# Changes to a minibinder against a surface-adhesin protein E-like domain

The target was a surface-adhesin protein E-like domain-containing protein from Pseudomonadota.

Target sequence: MSLVVNFSAQAAEWAPVIQVGDNVREIDTSSIVGTPPVFAYVTRHVFGDLNEYRIGKRGIKYLVISSKADCRRQTTSRLTVDAYDENMSLVSNQAIQNPEETVASPESIEEAVLKYVCQPK

Starting binder: DEEERLLSALLGQPFSESFVNFLKLLAPDYLSPKELKKLKEEVTASKDENGRKRYKASEEAREALYKVVRAWGITAERFKELAAEFDKKDQ

Backbone model:
């Protein structure tokens, strides 16, 4: 029984989904779980310019987002949005109690993430 | 509906610098490159009575922000609470 728990604690396996300028959107490929057509997953933004992306006096290096996708409806919902500085110290944590499902906008990064998550594996 | 009307009204009010920055962190997920450029260009700064930076969105930037907030999936009430929370971070 305890061996099953250890698999859930494995390190993240970040893979790039798309890059826009100095900013990279990555998905933790080990985080993708669920039963089709519904998956949960974790993504992050990696920001290149810490002066542009600040909360108060703290530059944000990572924005880590846990989400659900419904591949049939082509919708996503956000569960948590966490902002970290360059030392991986938490700057802001936002959990959403009753997240709404939304349709990914054409040509958005979220559409690219949805396409990646919903691909046949 | 009532939620849509409330959120639209809140988006017409000035934002703190930290809250605008937080919304801009989220925006790349939900906006096309053209919409993102518009958001960055048409949310403009001024100073309030206490000399603190405030940011106000043009009508087109409000449409982009509305899309971000709806895709984020929070309520208008939660949006208002977060705006106040981030305002404290600028103090």
């Amino acid at each position: 029984m305890s061996l099953v728990v250890n698999f859930s604690a494995q390190a993240a396996e970040w893979a790039p989904v798309i890059q826009v300028g100095d900013n990279v959107r990555e998905i933790d490929t080990s985080s993708i779980v669920g039963t089709p057509p519904v998956f949960a997953y974790v993504t992050r933004h990696v920001f290149g310019d810490l002066n542009e992306y600040r909360i108060g006096k703290r530059g944000i290096k990572y924005l880590v987002i846990s989400s659900k996708a419904d591949c049939r409806r082509q919708t996503t919902s956000r569960l948590t949005v966490d902002a970290y500085d360059e030392n991986m110290s938490l700057v802001s944590n936002q959990a959403i109690q009753n997240p709404e499902e939304t349709v990914a906008s054409p040509e958005s990064i979220e559409e690219a993430v949805l396409k990646y998550v919903c691909q046949p594996k | 509906d009532e939620e849509e009307r409330l959120l639209s009204a809140l988006l017409g009010q000035p934002f703190s610098e930290s809250f605008v920055n937080f919304l801009k962190l989220l925006a790349p997920d939900y906006l096309s490159p053209k919409e993102l450029k518009k958001l960055k260009e048409e949310v403009t700064a001024s100073k309030d009575e206490n000399g603190r930076k405030r940011y106000k969105a043009s009508e087109e930037a409000r449409e982009a922000l509305y899309k971000v907030v709806r895709a984020w999936g929070i309520t208008a009430e939660r949006f208002k609470e977060l705006a106040a929370e981030f305002d404290k971070k600028d103090q």

All structures and outcomes here were computed from predicted binding interfaces, not measured.

## 1. D29Y and D90K

Binder Asp29, in helix 2, formed a salt bridge with target Arg25 and hydrogen-bonded to His45, while binder Asp90 only grazed target Gly56. The mutant came out far behind the starting design in the prediction. It could not be placed reliably on the target. Loss of the salt bridge was a plausible cause, although the two changes were not separated.

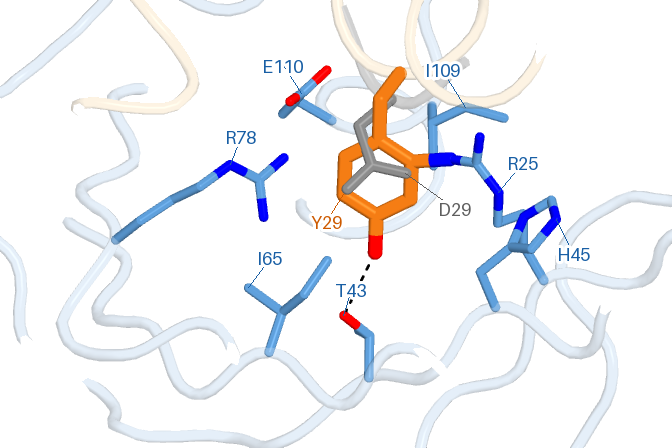
D29Y near target Arg25, His45 and Glu110, with the old side chain in gray, the new one in orange and target residues in blue. Only one of the repeated predictions is pictured each time, with dashes for its possible hydrogen bonds; only those that persist from model to model count as bonds in the text.

## 2. Y30L and E85S

Binder Tyr30 hydrogen-bonded to target Arg78 and lay against both it and Glu110. Binder Glu85 hardly reached target Gln94. Together the changes were predicted to impair binding. The mutant's position on the target was uncertain, leaving no dependable contacts to explain the result.

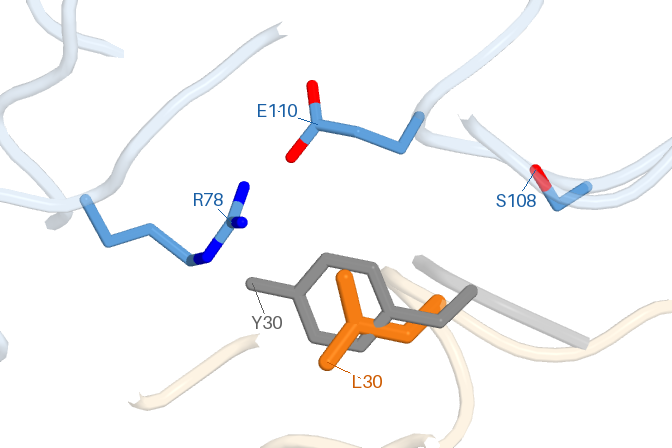
Y30L beside target Arg78, Ser108 and Glu110.

## 3. N21Y and L82E

Binder Asn21 hydrogen-bonded to the backbone of target Arg54, and binder Leu82, in helix 5, rested on target Gln94. This mutant was a much poorer predicted binder, with no well-defined binding position. Tyrosine may have been too bulky for the backbone contact, or glutamate too polar to replace leucine.

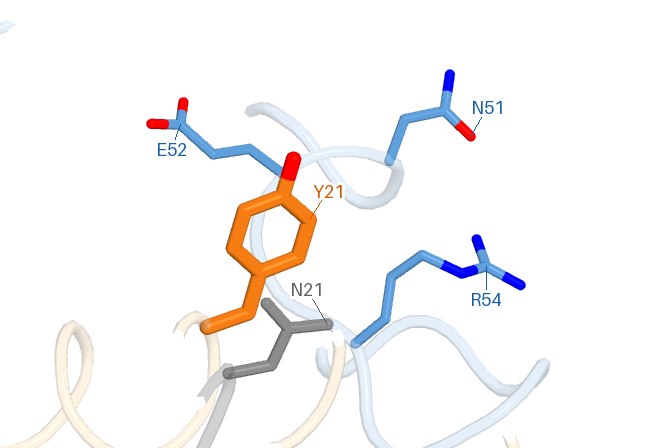
N21Y beside target Asn51, Glu52 and Arg54.

## 4. D29E

This change lengthened binder Asp29, the partner of target Arg25 and His45, by one carbon. Predicted binding was about the same, and the starting design remained the current lead. Glu29 kept the salt bridge and leaned on target Ile65, but lost the hydrogen bond to His45. The charge therefore seemed more important than the exact hydrogen-bond pattern.

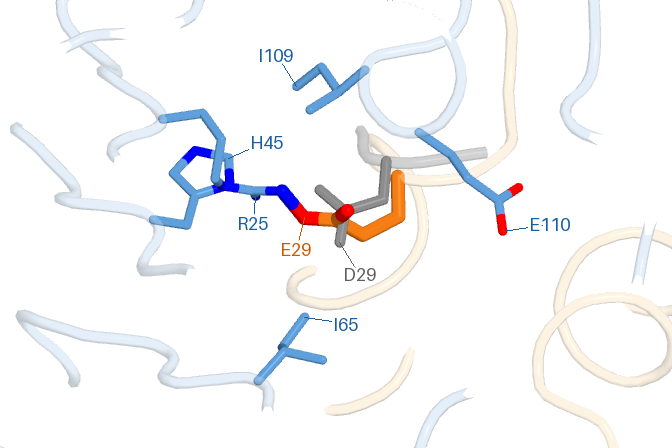
D29E among target Arg25, His45 and Ile65.

## 5. D29K

Lysine reversed the charge of binder Asp29, which paired with target Arg25. The change was expected to hurt binding severely. No trustworthy placement emerged, but the contrast with glutamate suggested that an attraction to the arginine had become a repulsion.

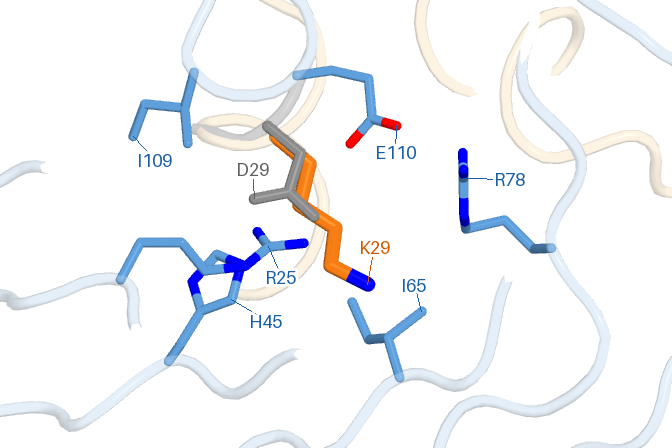
D29K, laid onto the earlier design's pose, near target Arg25, His45 and Arg78.

## 6. P28H

Binder Pro28, in helix 2, made only glancing contact with target His45 and Ile109. The mutant came out far ahead in the prediction and became the current lead.

His28 packed against target Phe47 and Tyr53 and hydrogen-bonded to the latter. The binder also shifted, bringing its Asn21 onto target Tyr53 and its Asp29 onto target Ile65, while giving up some contacts with target Ser105 and Glu110. A polar ring probably suited this aromatic patch, and removing proline may also have relaxed the helix.

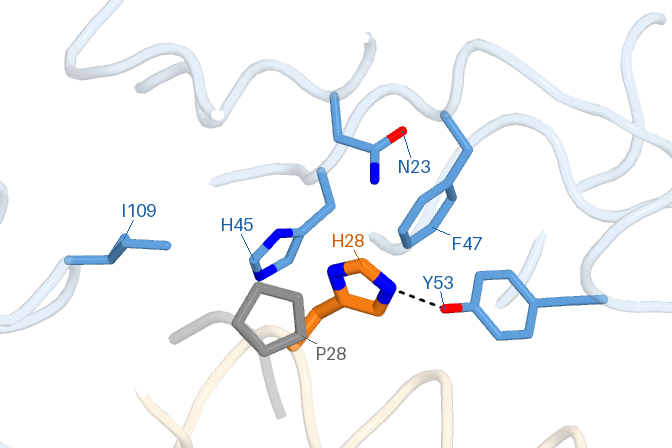
P28H with target His45, Phe47, Tyr53 and Ile109.

## 7. L36F and W72Y

Binder Leu36, in helix 3, had no consistent target contact, and binder Trp72, in helix 4, lay against target Ile96. The pair was predicted to improve binding, and both changes were carried forward.

Phe36 reached target Tyr53, while Tyr72 packed against target Arg78, Val81 and Ile96. Binder His28 stopped packing against Tyr53, and binder Lys40 lost a hydrogen bond to it. The added ring at 36 or the smaller ring at 72 could each have improved the fit.

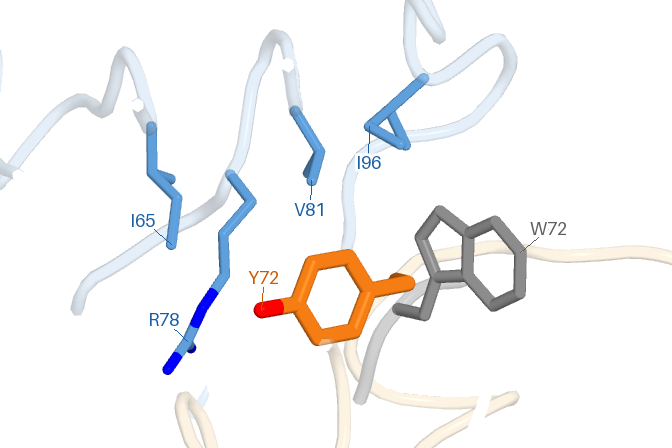
W72Y among target Ile65, Arg78, Val81 and Ile96.

## 8. K24L and G73S

Binder Lys24 rested on target Tyr53, and Gly73, in a binder loop, just brushed target Asn98. The mutant came out about level in the prediction and was not kept. Leu24 still met Tyr53, and Ser73 hydrogen-bonded to the backbone of target Glu100. Binder His28 lost its hydrogen bond to Tyr53, so gains and losses may have cancelled.

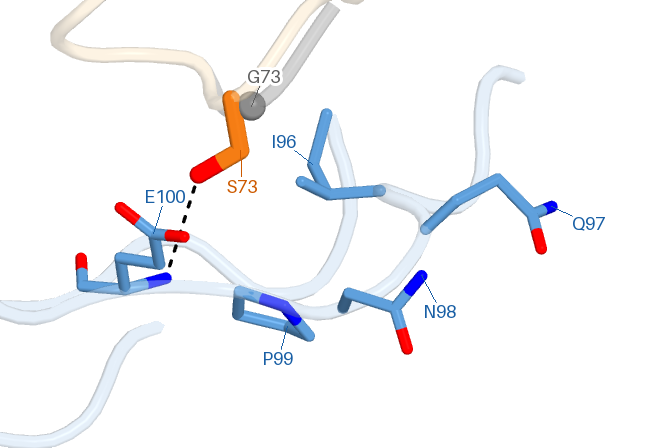
G73S beside the target loop from Ile96 to Glu100.

## 9. R78M and L82I

The binder's own Arg78, in helix 5, hydrogen-bonded to target Gln94, which binder Leu82 now touched only lightly. The mutant was a poorer predicted binder than the current lead. Met78 settled on target Ile96 and Ile82 on Gln94, but the hydrogen bond disappeared and binder Tyr72 lost contact with Ile96. The new hydrophobic packing apparently did not repay those losses.

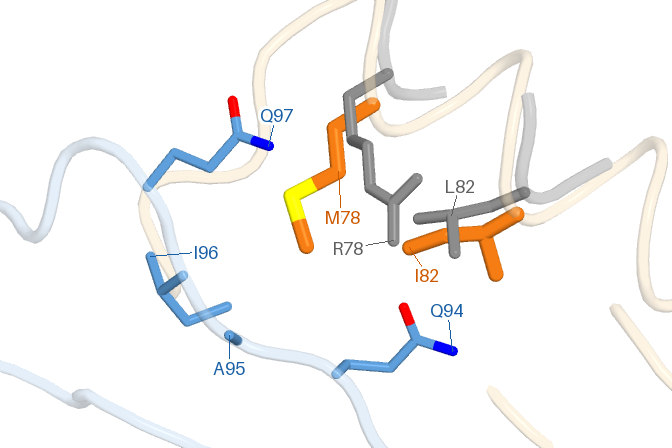
R78M and L82I near target Gln94 and Ile96.

## 10. L25P and D90S

Binder Leu25 sat in a hydrophobic patch formed by target Phe47, Tyr53, Ile60 and Leu63. Binder Asp90 skimmed target Gly56. These changes were predicted to impair binding greatly.

Pro25 reached only Phe47 and Tyr53, and binder Ser18 lost its hold on target Ile55 and Gly56. Proline was the likelier cause, since it is shorter than leucine and tends to distort a helix, though it was not tried alone.

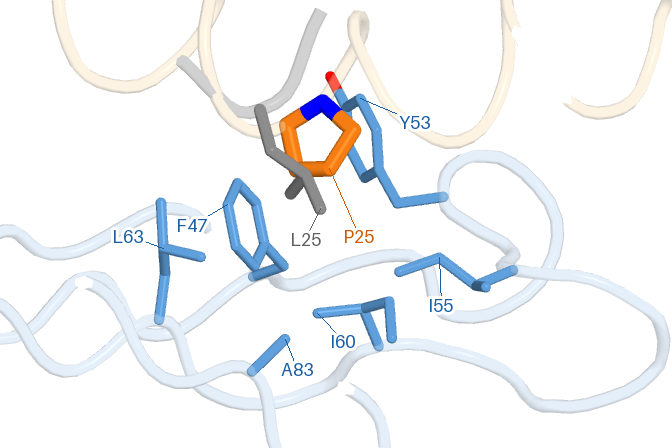
L25P among target Phe47, Tyr53, Ile60 and Leu63.

## 11. F22L and K89R

Binder Phe22 lay against target Gln94, and binder Lys89 against target Ile55. The mutant fell far behind in the prediction. Leu22 made no lasting target contact, and Arg89 traded the Ile55 packing for a hydrogen bond to the backbone of target Val91. Binder Phe86 also left target Ser92. Lost packing, from either change, probably outweighed the new bond.

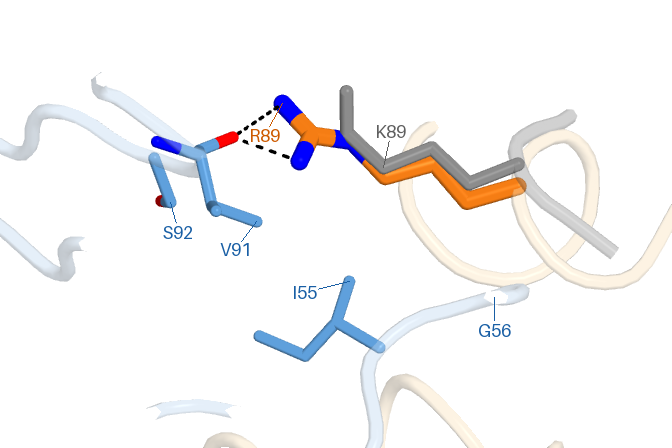
K89R near target Ile55, Val91 and Ser92.

## 12. Y30V and G73S

In the current lead, binder Tyr30 rested on target Thr102, and binder Gly73 scarcely met target Asn98. This mutant was a better predicted binder, and both changes were kept.

Val30 made only faint contacts, while Ser73 again bonded to the backbone of target Glu100. Hydrogen bonds also appeared between binder Lys67 and target Ser105, and between the backbone of binder Ala71 and target Arg78. G73S had brought no gain alongside K24L, so either valine contributed, perhaps by making room for helix 4, or K24L had masked a benefit of serine.

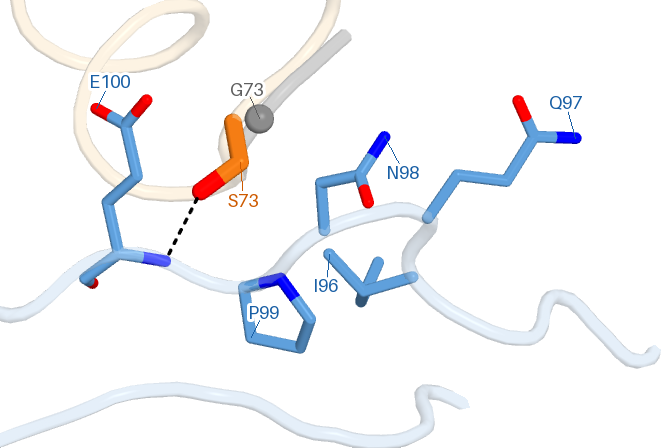
G73S with target Asn98, Pro99 and Glu100.

## 13. S32N and Y72E

Ser32, in a binder loop, touched target Glu107, and binder Tyr72 packed against target Arg78 and Val81. The pair was expected to hurt binding badly. Asn32 kept its contact, while Glu72 formed a salt bridge with Arg78 but lost Val81. Binder Leu25 also came away from target Leu63. A charge pair seemed a poor substitute for an aromatic ring on this partly hydrophobic surface, although S32N could have contributed.

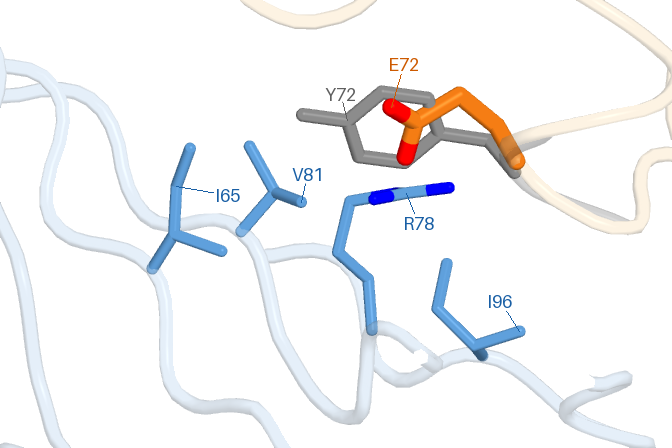
Y72E among target Ile65, Arg78, Val81 and Ile96.

## 14. R70H and L82H

Binder Arg70 grazed target Glu100 and Thr102, and binder Leu82 rested on target Gln94. The prediction put this mutant far behind the current lead. His70 remained peripheral. His82 hydrogen-bonded to Gln94, but binder Arg78 and Glu85 both lost their bonds to that residue, suggesting that the histidine had disturbed the arrangement around it.

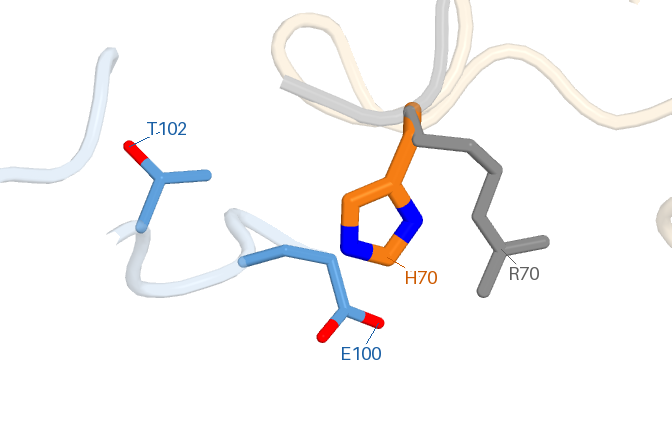
R70H beside target Glu100 and Thr102.

## 15. R70F

Binder Arg70, at the fringe of target Glu100 and Thr102, was next changed alone. Predicted binding was essentially unchanged, and the current lead stood. Phe70 packed against Thr102 to no evident benefit. This tolerance pointed toward L82H as the problem in the previous mutant, without proving it.

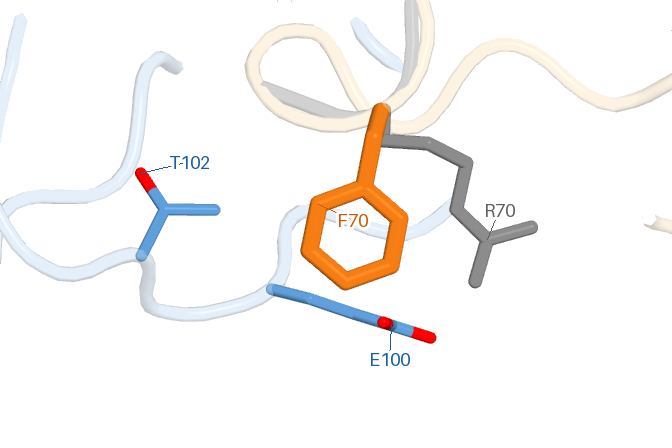
R70F beside target Glu100 and Thr102.

## 16. E85S

Binder Glu85, in helix 5, hydrogen-bonded to target Gln94. The mutant roughly tied with the current lead in the prediction and was not adopted. Ser85 had no stable target contact, so the bond appeared dispensable, perhaps because other binder residues also held Gln94.

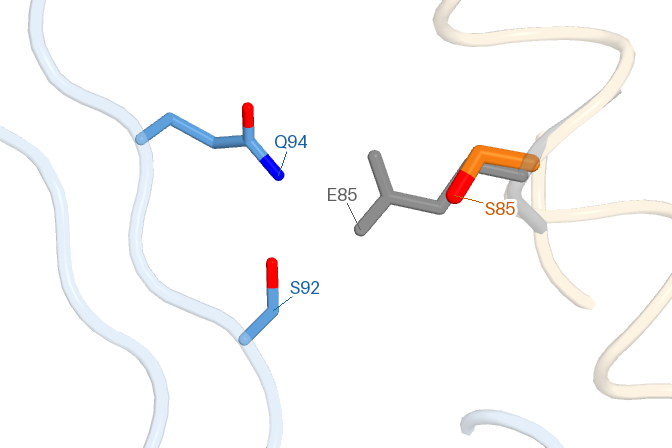
E85S near target Ser92 and Gln94.

## 17. F22H and L82G

Binder Phe22 and Leu82 both packed against target Gln94. Replacing them gave a far poorer predicted binder. His22 made only marginal contacts and Gly82 no steady ones. Binder Asn21 and Lys24 left target Tyr53, while new contacts formed at target Glu100, Ser105 and Glu107. Removing hydrophobic bulk may have unsettled helices 2 and 5, and glycine also tends to weaken helices.

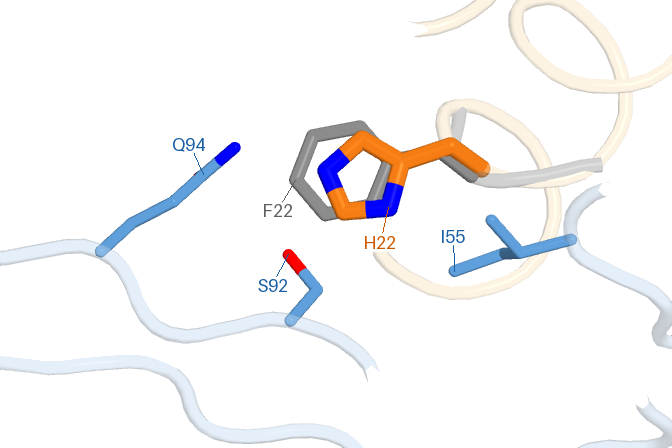
F22H near target Ile55, Ser92 and Gln94.

## 18. D29L

Binder Asp29 by now formed salt bridges with target Arg25 and Arg78 and touched Ile65, though it lay near the like-charged Glu110. Leucine was predicted to impair binding sharply. It packed against target His45, Leu63 and Ile65, but the salt bridges were gone, and binder Leu25 and Leu26 lost packing too. As with the earlier changes here, the site appeared to need a negative charge.

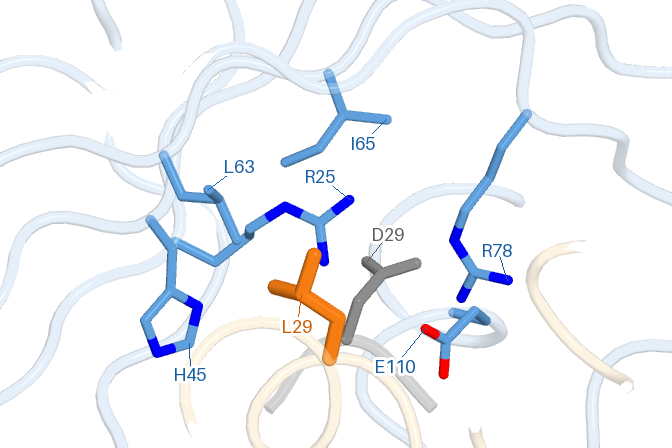
D29L among target Arg25, His45, Leu63, Ile65 and Arg78.

## The final design

The best design was mutant 12, carrying P28H, Y30V, L36F, W72Y and G73S. It came out far ahead of the starting binder in the prediction, with a confidently modelled interface.

Final binder: DEEERLLSALLGQPFSESFVNFLKLLAHDVLSPKEFKKLKEEVTASKDENGRKRYKASEEAREALYKVVRAYSITAERFKELAAEFDKKDQ

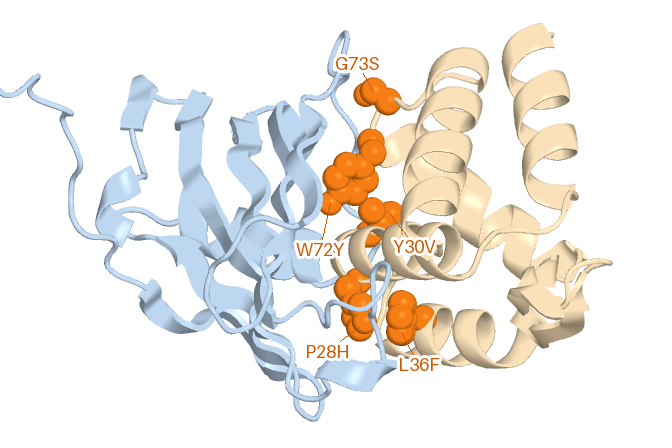
The final complex, with the target in pale blue, the binder in pale orange and side chains that differ from the start as orange spheres.

## What this target wanted from a binder

The predictions favored an interface centered on binder helix 2. Position 29 needed an acid facing target Arg25 and Arg78, with aspartate and glutamate about equal when compared. Binder Leu25 and His28 covered the patch around target Phe47 and Tyr53, and P28H was the only change shown to help by itself. Binder Phe36 added another ring there, while Ser18 and Asn21 bonded to the nearby target backbone.

Evidence elsewhere came mostly from paired changes. It favored an aromatic residue at binder position 72 against target Arg78 and Val81, the combination of binder Val30 and Ser73, and binder Phe22, Leu82 and Arg78 around target Gln94. Binder positions 70 and 85 each tolerated a substitution.

The predictions argued against a positive or hydrophobic residue at 29 and, less directly, against proline at 25, glutamate at 72, and smaller or polar residues at 22 and 82. New hydrogen bonds or salt bridges often failed to compensate when established packing was lost.